Engineer: The target is a eukaryotic E2 ubiquitin-conjugating enzyme, with this sequence: MSTPARRRLIRDFKKLQQDPPSGISGAPCDNDIMKWSAVIFGPDDTAWEGGTFKLTMHFTEDYPNKPPVVKFVCRLFHPNVYADGGICLDILQNNWSPIYDIAAVLTSIQSLLCDPNPNSPANSEAARLFQENPREYHKRVQATVEASWT

The starting minibinder is: SVSFAELERIVAEIREALELMRIDSSSFEWMVDVLQKLGTSARRMMAIFLRQYLRFLQRREPEMSPENQARLRALMNVPLVRRLMALRDSEFQ

Folding the sequences together gives this model.
């Protein structure tokens, strides 16, 4: 049986197939439109350049009225990313809107990589280095980028 | 330039080489699976990913056995792989 959430996800996937935002990729897992694998490329001309970051997205039948749960597969050194890969981002929580689709969610996360929010620290060491020691922060970002290649 | 079909041939070459070298391919296959599901719209992203992955393997070459060094060098000499590695960013369009 097709549900409203499942019909919306099919529509979102087709839009993503036709015109993916730069450095954004995502697709449903085999046999489950409610579970997705996604990839975000680090933007060109940033410290994140060359990174290929894997994410999972889990939807409920309340989508698009409720956001998906989105996590990085591997631990990222980033001020707004928890140790379990969870993401501290307002549009995934209290500022969600049904107008957002999967491309918008992934694009917002890509922007968050390069523009951390100091008011939502999920990784205190990364947040501290971002503010207090930019050289060391960028060394750790480079290590994170290289780790994404494995 | 390199077409999406040619990129899929490069994927097959890399997959075969990883199997022969006994290198875990699960991360590689995850990326390929997501990009292939998007289809031809992902051509540029696939090209960038495959180039970065090959550079990653090349950086690890000094730590490989002589047999695996030879296998990696053979992979890098496949004509289609040589074409991919020679492209500049502007040529991905």
């Amino acid at each position: 049986m097709s549900t409203p959430a499942r019909r919306r996800l099919i529509r979102d996937f087709k839009k993503l197939q036709q015109d993916p935002p730069s450095g954004i990729s995502g697709a449903p897992c085999d046999n489950d439109i409610m579970k997705w694998s996604a990839v975000i490329f680090g933007p060109d001309d940033t410290a994140w350049e060359g990174g290929t970051f894997k994410l999972t997205m889990h939807f409920t039948e309340d989508y698009p009225n409720k956001p998906p749960v989105v996590k990085f597969v591997c631990r990222l050194f980033h001020p707004n990313v928890y140790a379990d890969g969870g993401i501290c981002l307002d549009i995934l929580q209290n500022n969600w809107s049904p107008i957002y689709d999967i491309a918008a969610v992934l694009t917002s996360i890509q922007s968050l990589l390069c523009d951390p929010n100091p008011n939502s620290p999920a990784n205190s060491e990364a947040a501290r280095l971002f503010q207090e020691n930019p050289r060391e922060y960028h060394k750790r970002v480079q290590a994170t980028v290289e780790a994404s290649w494995t | 330039s390199v077409s999406f079909a040619e990129l899929e041939r490069i994927v097959a070459e890399i997959r075969e080489a990883l199997e022969l070298m006994r290198i875990d391919s699960s991360s590689f296959e995850w990326m390929v699976d997501v990009l292939q599901k998007l289809g031809t719209s992902a051509r540029r992203m696939m090209a960038i990913f495959l180039r970065q992955y090959l550079r990653f393997l090349q950086r690890r070459e000094p730590e490989m056995s002589p047999e695996n060094q030879a296998r990696l060098r053979a992979l890098m000499n496949v004509p289609l792989v040589r074409r991919l590695m020679a492209l500049r960013d502007s040529e991905f369009q």

Analyst: All structures and binding outcomes here are computed predictions, not measurements.

Engineer: The first trial changes binder serine 27 to methionine. The serine hydrogen-bonds to target Lys54 and the Thr150 backbone. Does the variant gain or lose affinity?

Analyst: It loses a great deal of predicted affinity. Met27 lies against target Trp149 but makes neither hydrogen bond, suggesting that this spot needs a small polar side chain.

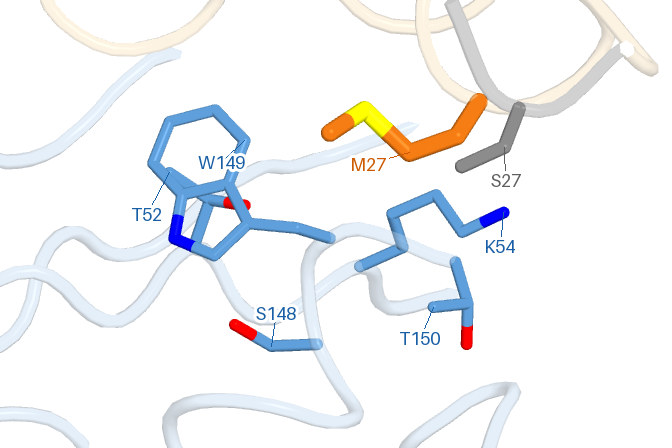
Serine 27 (gray) to methionine (orange), with target residues including Lys54, Trp149 and Thr150 in blue. Dashes in these pictures mark polar contacts in a single prediction; some don't hold up in repeat predictions, and the text doesn't count them.

Engineer: Binder Tyr53 grazes target Trp149. Would binding suffer with tyrosine 53 to methionine?

Analyst: Yes, predicted binding suffers. Met53 makes fuller contact with that tryptophan, so the contacts don't explain the loss.

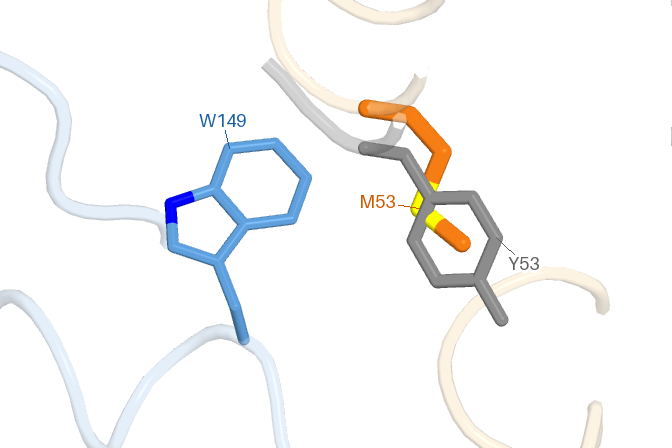
Tyrosine 53 to methionine, beside target Trp149.

Engineer: Binder Leu38 rests against target Leu16, Gln17 and Ser25. Does binding survive leucine 38 to glutamine intact?

Analyst: Yes, and it is predicted to improve, making this the incumbent. Gln38 hydrogen-bonds to target Ser25. Leucine may be a poor fit for this partly polar spot, though the new bond need not be the cause.

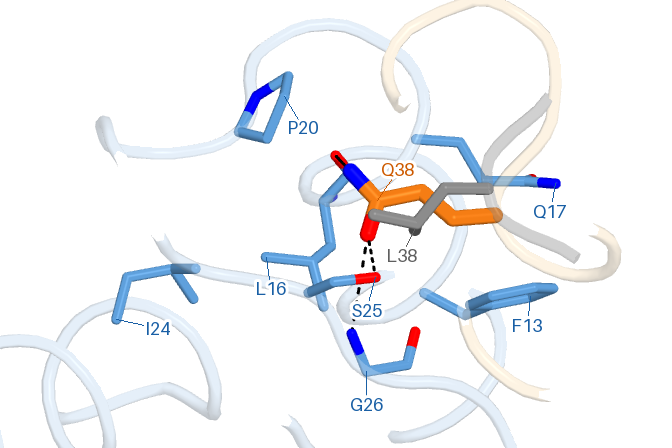
Leucine 38 to glutamine, with target Leu16, Gln17 and Ser25.

Engineer: Binder Ile48 contacts target Phe41. Would isoleucine 48 to methionine bind any differently from the incumbent?

Analyst: No, essentially no differently in the predictions, so isoleucine stays. Methionine reaches the same ring and probably offers equivalent hydrophobic cover.

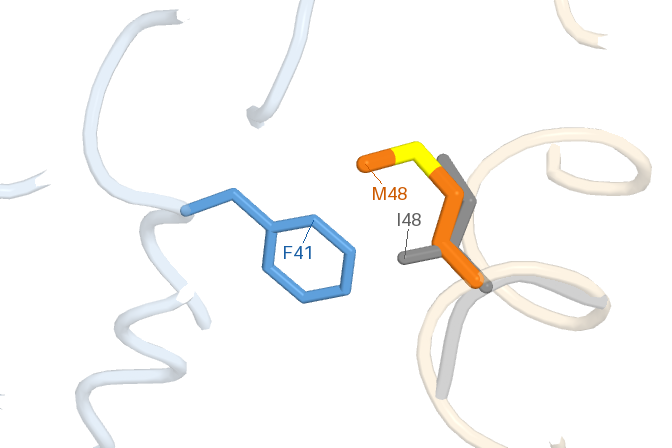
Isoleucine 48 to methionine, beside target Phe41.

Engineer: Ser41, in a binder loop, touches target Pro20 and hydrogen-bonds to the Gln17 backbone. Is serine 41 to glutamine neutral?

Analyst: No, it is predicted to be very detrimental. The proline contact remains, but the hydrogen bond goes, and binder Met45 loses target Ile24 and Ser25. Glutamine is probably too long for this close approach.

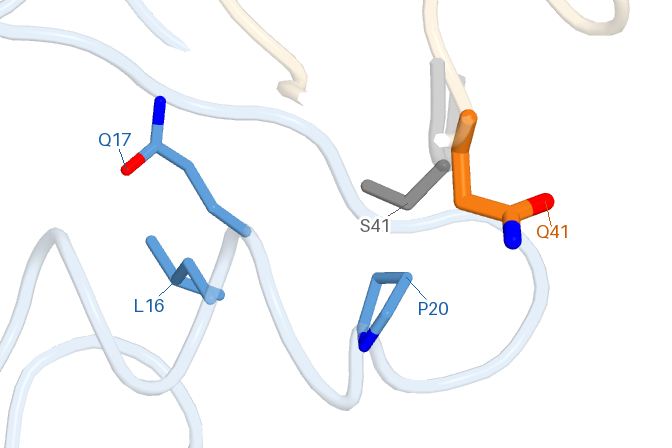
Serine 41 to glutamine, with target Leu16, Gln17 and Pro20.

Engineer: Binder Met45 lies across target Gly23, Ile24, Ser25 and Phe41. Is binding lower or higher after methionine 45 to phenylalanine?

Analyst: Predicted binding is much lower. The ring meets target Ser22, Gly23 and Phe41 but leaves Ile24 and Ser25. A flexible chain seems to follow this strand better than a rigid ring.

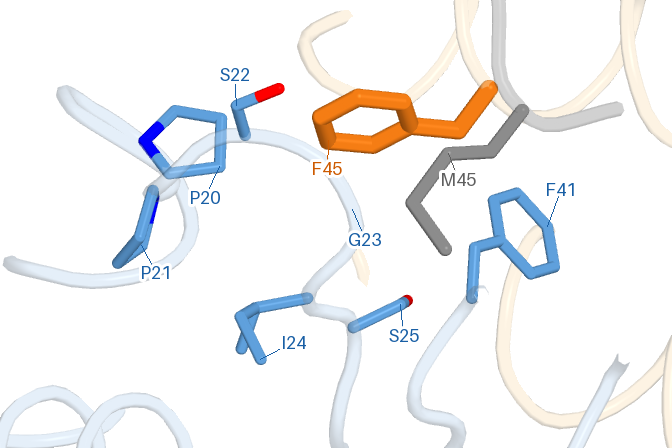
Methionine 45 to phenylalanine, with target Ser22 through Ser25 and Phe41.

Engineer: Binder Val34 sits on target Ser25, Gly26, Ser37 and Val39. Tell me whether valine 34 to phenylalanine gains or loses affinity.

Analyst: It loses modelled affinity. Phe34 has the same partners, but binder Ser27 loses its bond to target Lys54, and binder Trp30 loses some packing. The extra bulk may push the helix away from the sheet.

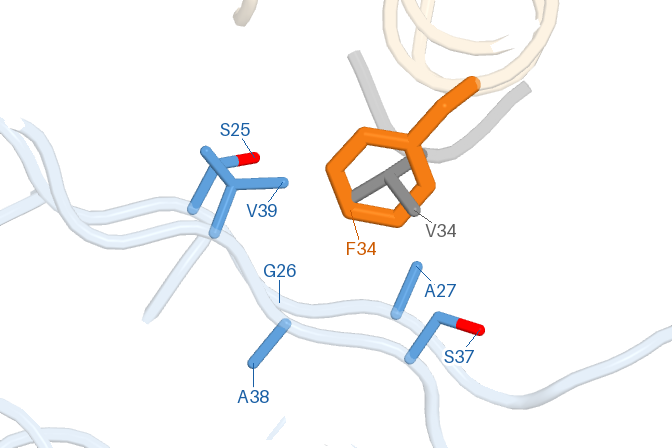
Valine 34 to phenylalanine, with target Ser25, Gly26, Ser37 and Val39.

Engineer: Binder Lys37 forms a salt bridge with target Asp30 and also contacts Gln17, Ala27 and Pro28. Would binding suffer with lysine 37 to glutamine?

Analyst: Yes, it is expected to suffer badly. Glutamine keeps everything except the salt bridge, which points to the positive charge as the important feature.

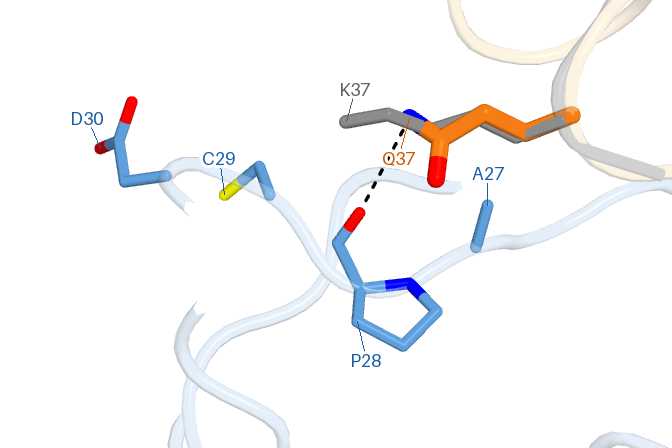
Lysine 37 to glutamine, with target Ala27, Pro28 and Asp30.

Engineer: Binder Gln38 hydrogen-bonds to target Ser25. Does binding survive glutamine 38 to alanine?

Analyst: Yes, predicted binding is intact, though the incumbent keeps glutamine. Alanine only brushes target Gln17 and Ser25, so the earlier gain probably owes more to removing leucine than to adding a hydrogen bond.

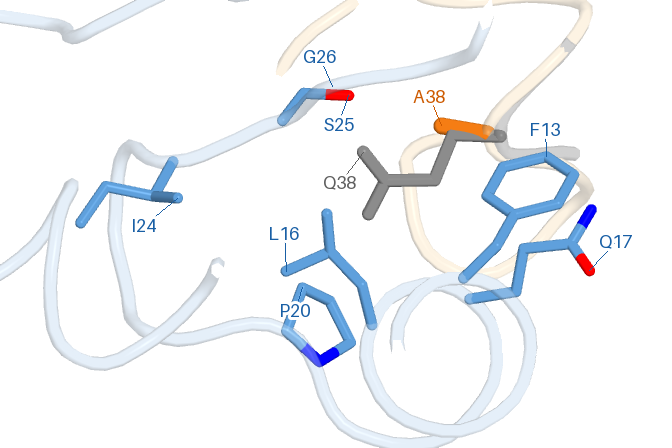
Glutamine 38 to alanine, with target Gln17 and Ser25.

Engineer: Returning to the binder's contact with target Phe41, would isoleucine 48 to leucine bind any differently?

Analyst: No, computed binding is essentially the same, and isoleucine remains. Leucine also leans on the ring, so the exact branching appears unimportant.

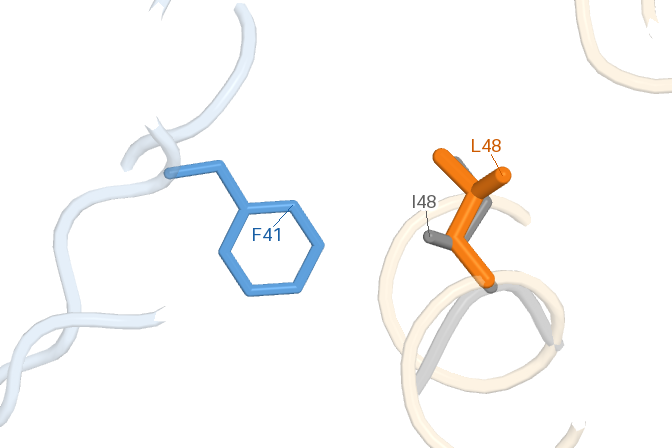
Isoleucine 48 to leucine, beside target Phe41.

Engineer: Binder Leu35 just reaches target Ser25. Is leucine 35 to phenylalanine a neutral substitution?

Analyst: No, it is predicted to be beneficial, and it joins Gln38 in the incumbent. Phe35 settles against target Ser25, Val39 and Phe41, apparently covering a hydrophobic patch that leucine cannot fill.

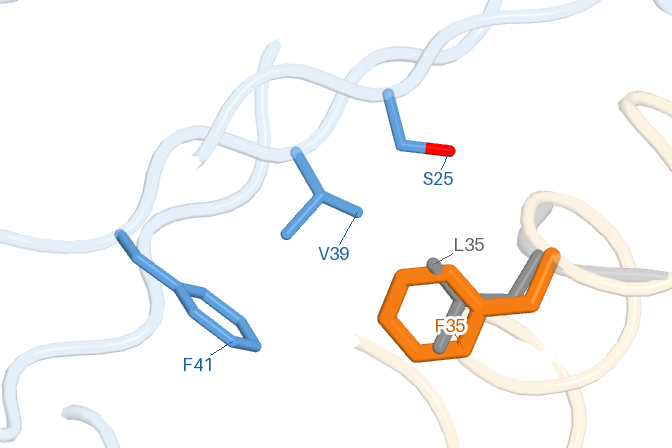
Leucine 35 to phenylalanine, with target Ser25, Val39 and Phe41.

Engineer: Binder Trp30 covers target Ser37, Ala38, Lys54 and Leu55. Is binding lower or higher after tryptophan 30 to phenylalanine?

Analyst: Neither; the prediction is about the same, so tryptophan stays. Phe30 contacts target Ser37, Lys54 and Val73, suggesting that a smaller aromatic ring is enough.

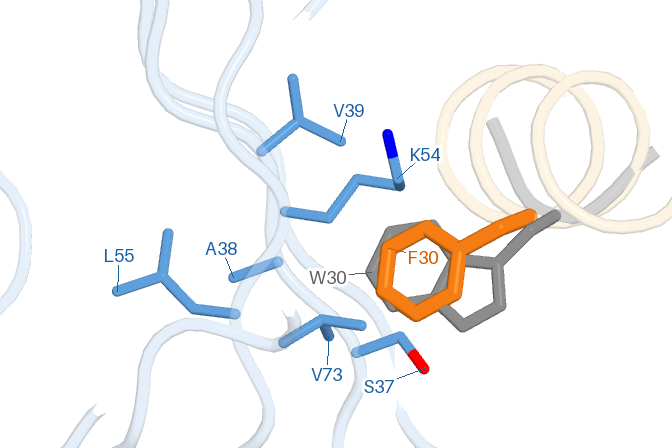
Tryptophan 30 to phenylalanine, with target Ser37, Lys54 and Val73.

Engineer: Binder Phe35 spans target Ser25, Val39 and Phe41. Does phenylalanine 35 to isoleucine gain or lose affinity?

Analyst: Predicted affinity falls sharply. Isoleucine merely skims Ser25, and binder Gln52 loses its hydrogen bonds to target Gly50 and Trp149. Hydrophobicity without the ring's reach seems insufficient.

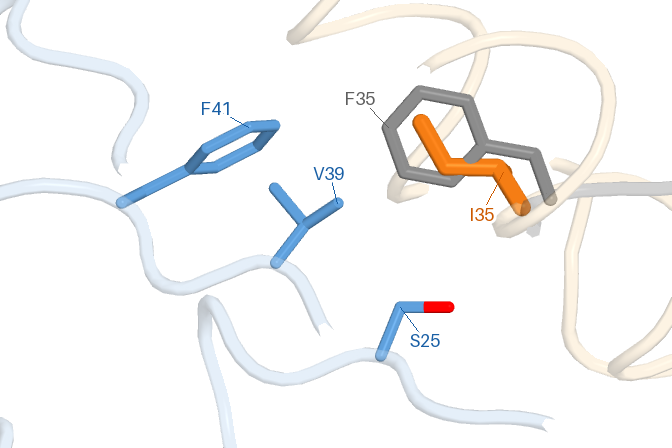
Phenylalanine 35 to isoleucine, with target Ser25, Val39 and Phe41.

Engineer: Binder Phe56 rests on target Trp149 and Thr150. Would binding suffer with phenylalanine 56 to tyrosine?

Analyst: No, it is expected to hold steady, and the incumbent stands. Tyrosine keeps the same partners, presumably with room for its hydroxyl.

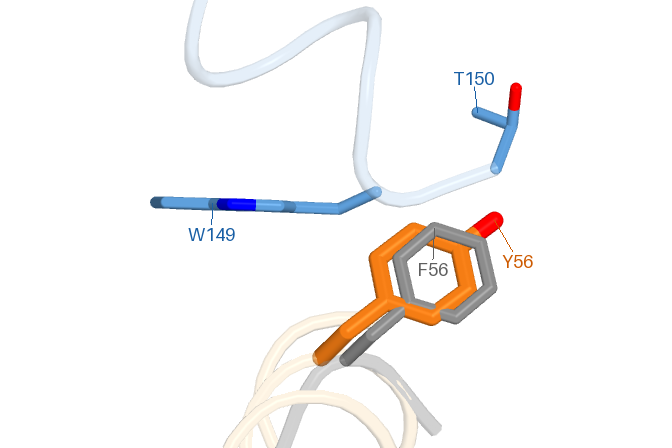
Phenylalanine 56 to tyrosine, with target Trp149 and Thr150.

Engineer: Where the binder meets target Ser25, Val39 and Phe41, does binding survive phenylalanine 35 to tyrosine intact?

Analyst: No, modelled binding weakens greatly. Tyr35 keeps only Ser25, and binder Gln52 loses target Trp149. The hydroxyl is probably costly to bury and displaces the ring from the hydrophobic patch.

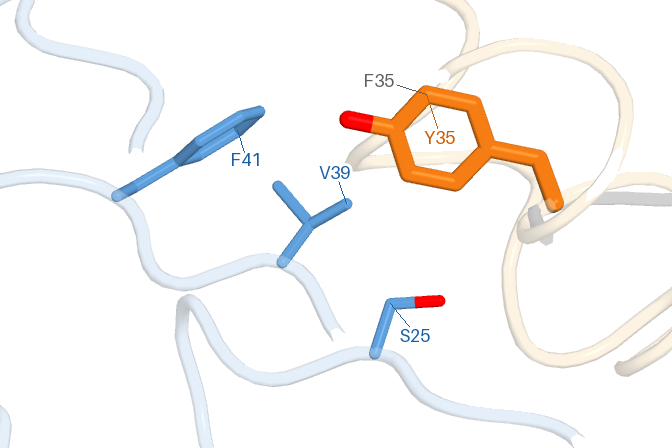
Phenylalanine 35 to tyrosine, with target Ser25, Val39 and Phe41.

Engineer: Binder Trp30 lies over target Ser37, Ala38, Lys54 and Leu55. Would tryptophan 30 to arginine bind any differently?

Analyst: Yes, far more weakly by prediction. Of those partners, arginine keeps only Lys54, bringing positive charges together, and binder Ser27 loses its bond to that lysine. Repulsion and lost packing probably both contribute.

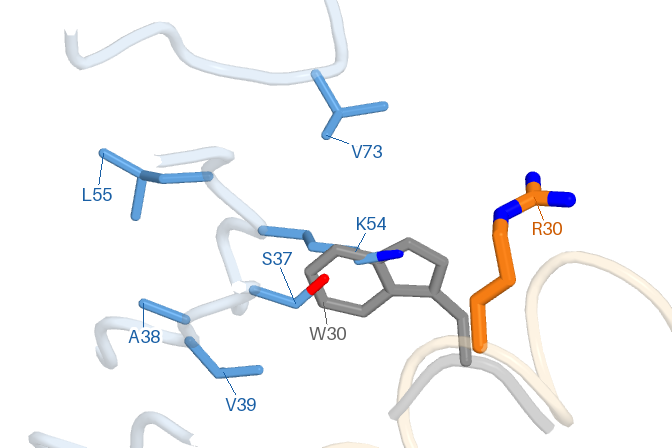
Tryptophan 30 to arginine, with target Ser37, Ala38, Lys54 and Leu55.

Engineer: Binder Val2 has no lasting contact with the target. Is valine 2 to phenylalanine neutral?

Analyst: Yes, it is predicted to be neutral, and valine stays. Phenylalanine finds no stable partner either, as this loop seems to lie outside the interface.

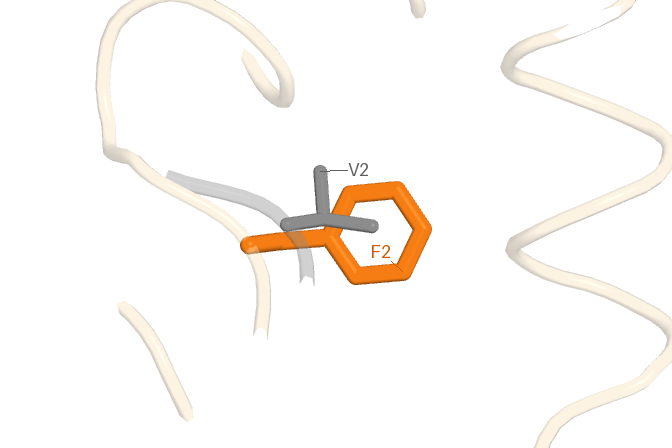
Valine 2 to phenylalanine, with no target residue near enough to draw.

Engineer: In the incumbent, Gln38 hydrogen-bonds to target Ser25 and the Gly26 backbone, and through its own backbone to Gln17. Is binding lower or higher after glutamine 38 to histidine?

Analyst: Neither; predicted binding is essentially the same, so glutamine stays. Histidine preserves those bonds and adds contact with target Leu16 and Pro20, while binder Lys37 and Gln52 lose some contacts. The changes may cancel.

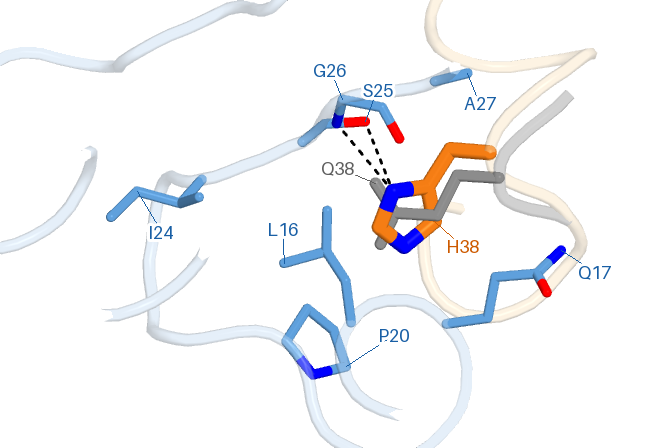
Glutamine 38 to histidine, with target Leu16, Gln17, Pro20, Ser25 and Gly26.

Engineer: Which design is best overall?

Analyst: The one combining leucine 38 to glutamine with leucine 35 to phenylalanine. Its predicted binding is far better than the starting design's, and its interface is modelled with confidence. Its sequence is: SVSFAELERIVAEIREALELMRIDSSSFEWMVDVFQKQGTSARRMMAIFLRQYLRFLQRREPEMSPENQARLRALMNVPLVRRLMALRDSEFQ

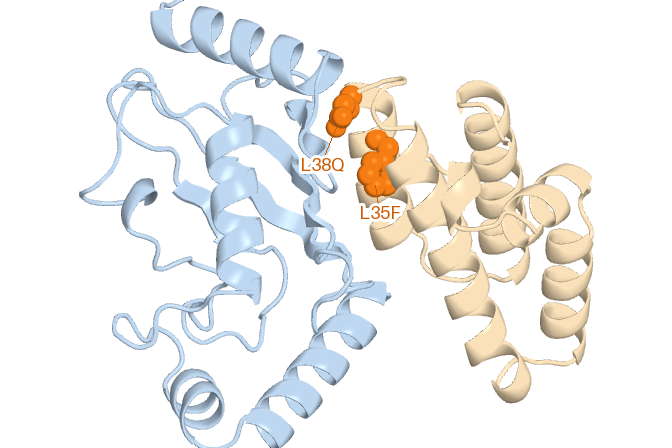
The final complex, with the target pale blue, the binder pale orange, and binder Phe35 and Gln38 as orange spheres.

Engineer: What does this target want from a binder?

Analyst: The predictions favor closely fitted hydrophobic side chains over the target's sheet around Ser25, Val39 and Phe41: a compact valine at binder position 34, phenylalanine at 35 and a flexible methionine at 45. An aromatic ring at 30 covers the surface beside target Lys54.

Around that core, they favor serines at binder positions 27 and 41 for short hydrogen bonds, and a positive charge at 37 facing target Asp30. There is more freedom at 38 (glutamine, alanine or histidine), 48 (isoleucine, leucine or methionine) and 56 (phenylalanine or tyrosine).

They argue against lengthening the serines, neutralizing 37, putting bulky rings at 34 or 45, or placing a positive charge at 30. They also disfavor leucine at 38, methionine at 53, and either a branched aliphatic chain or a hydroxyl-bearing ring at 35.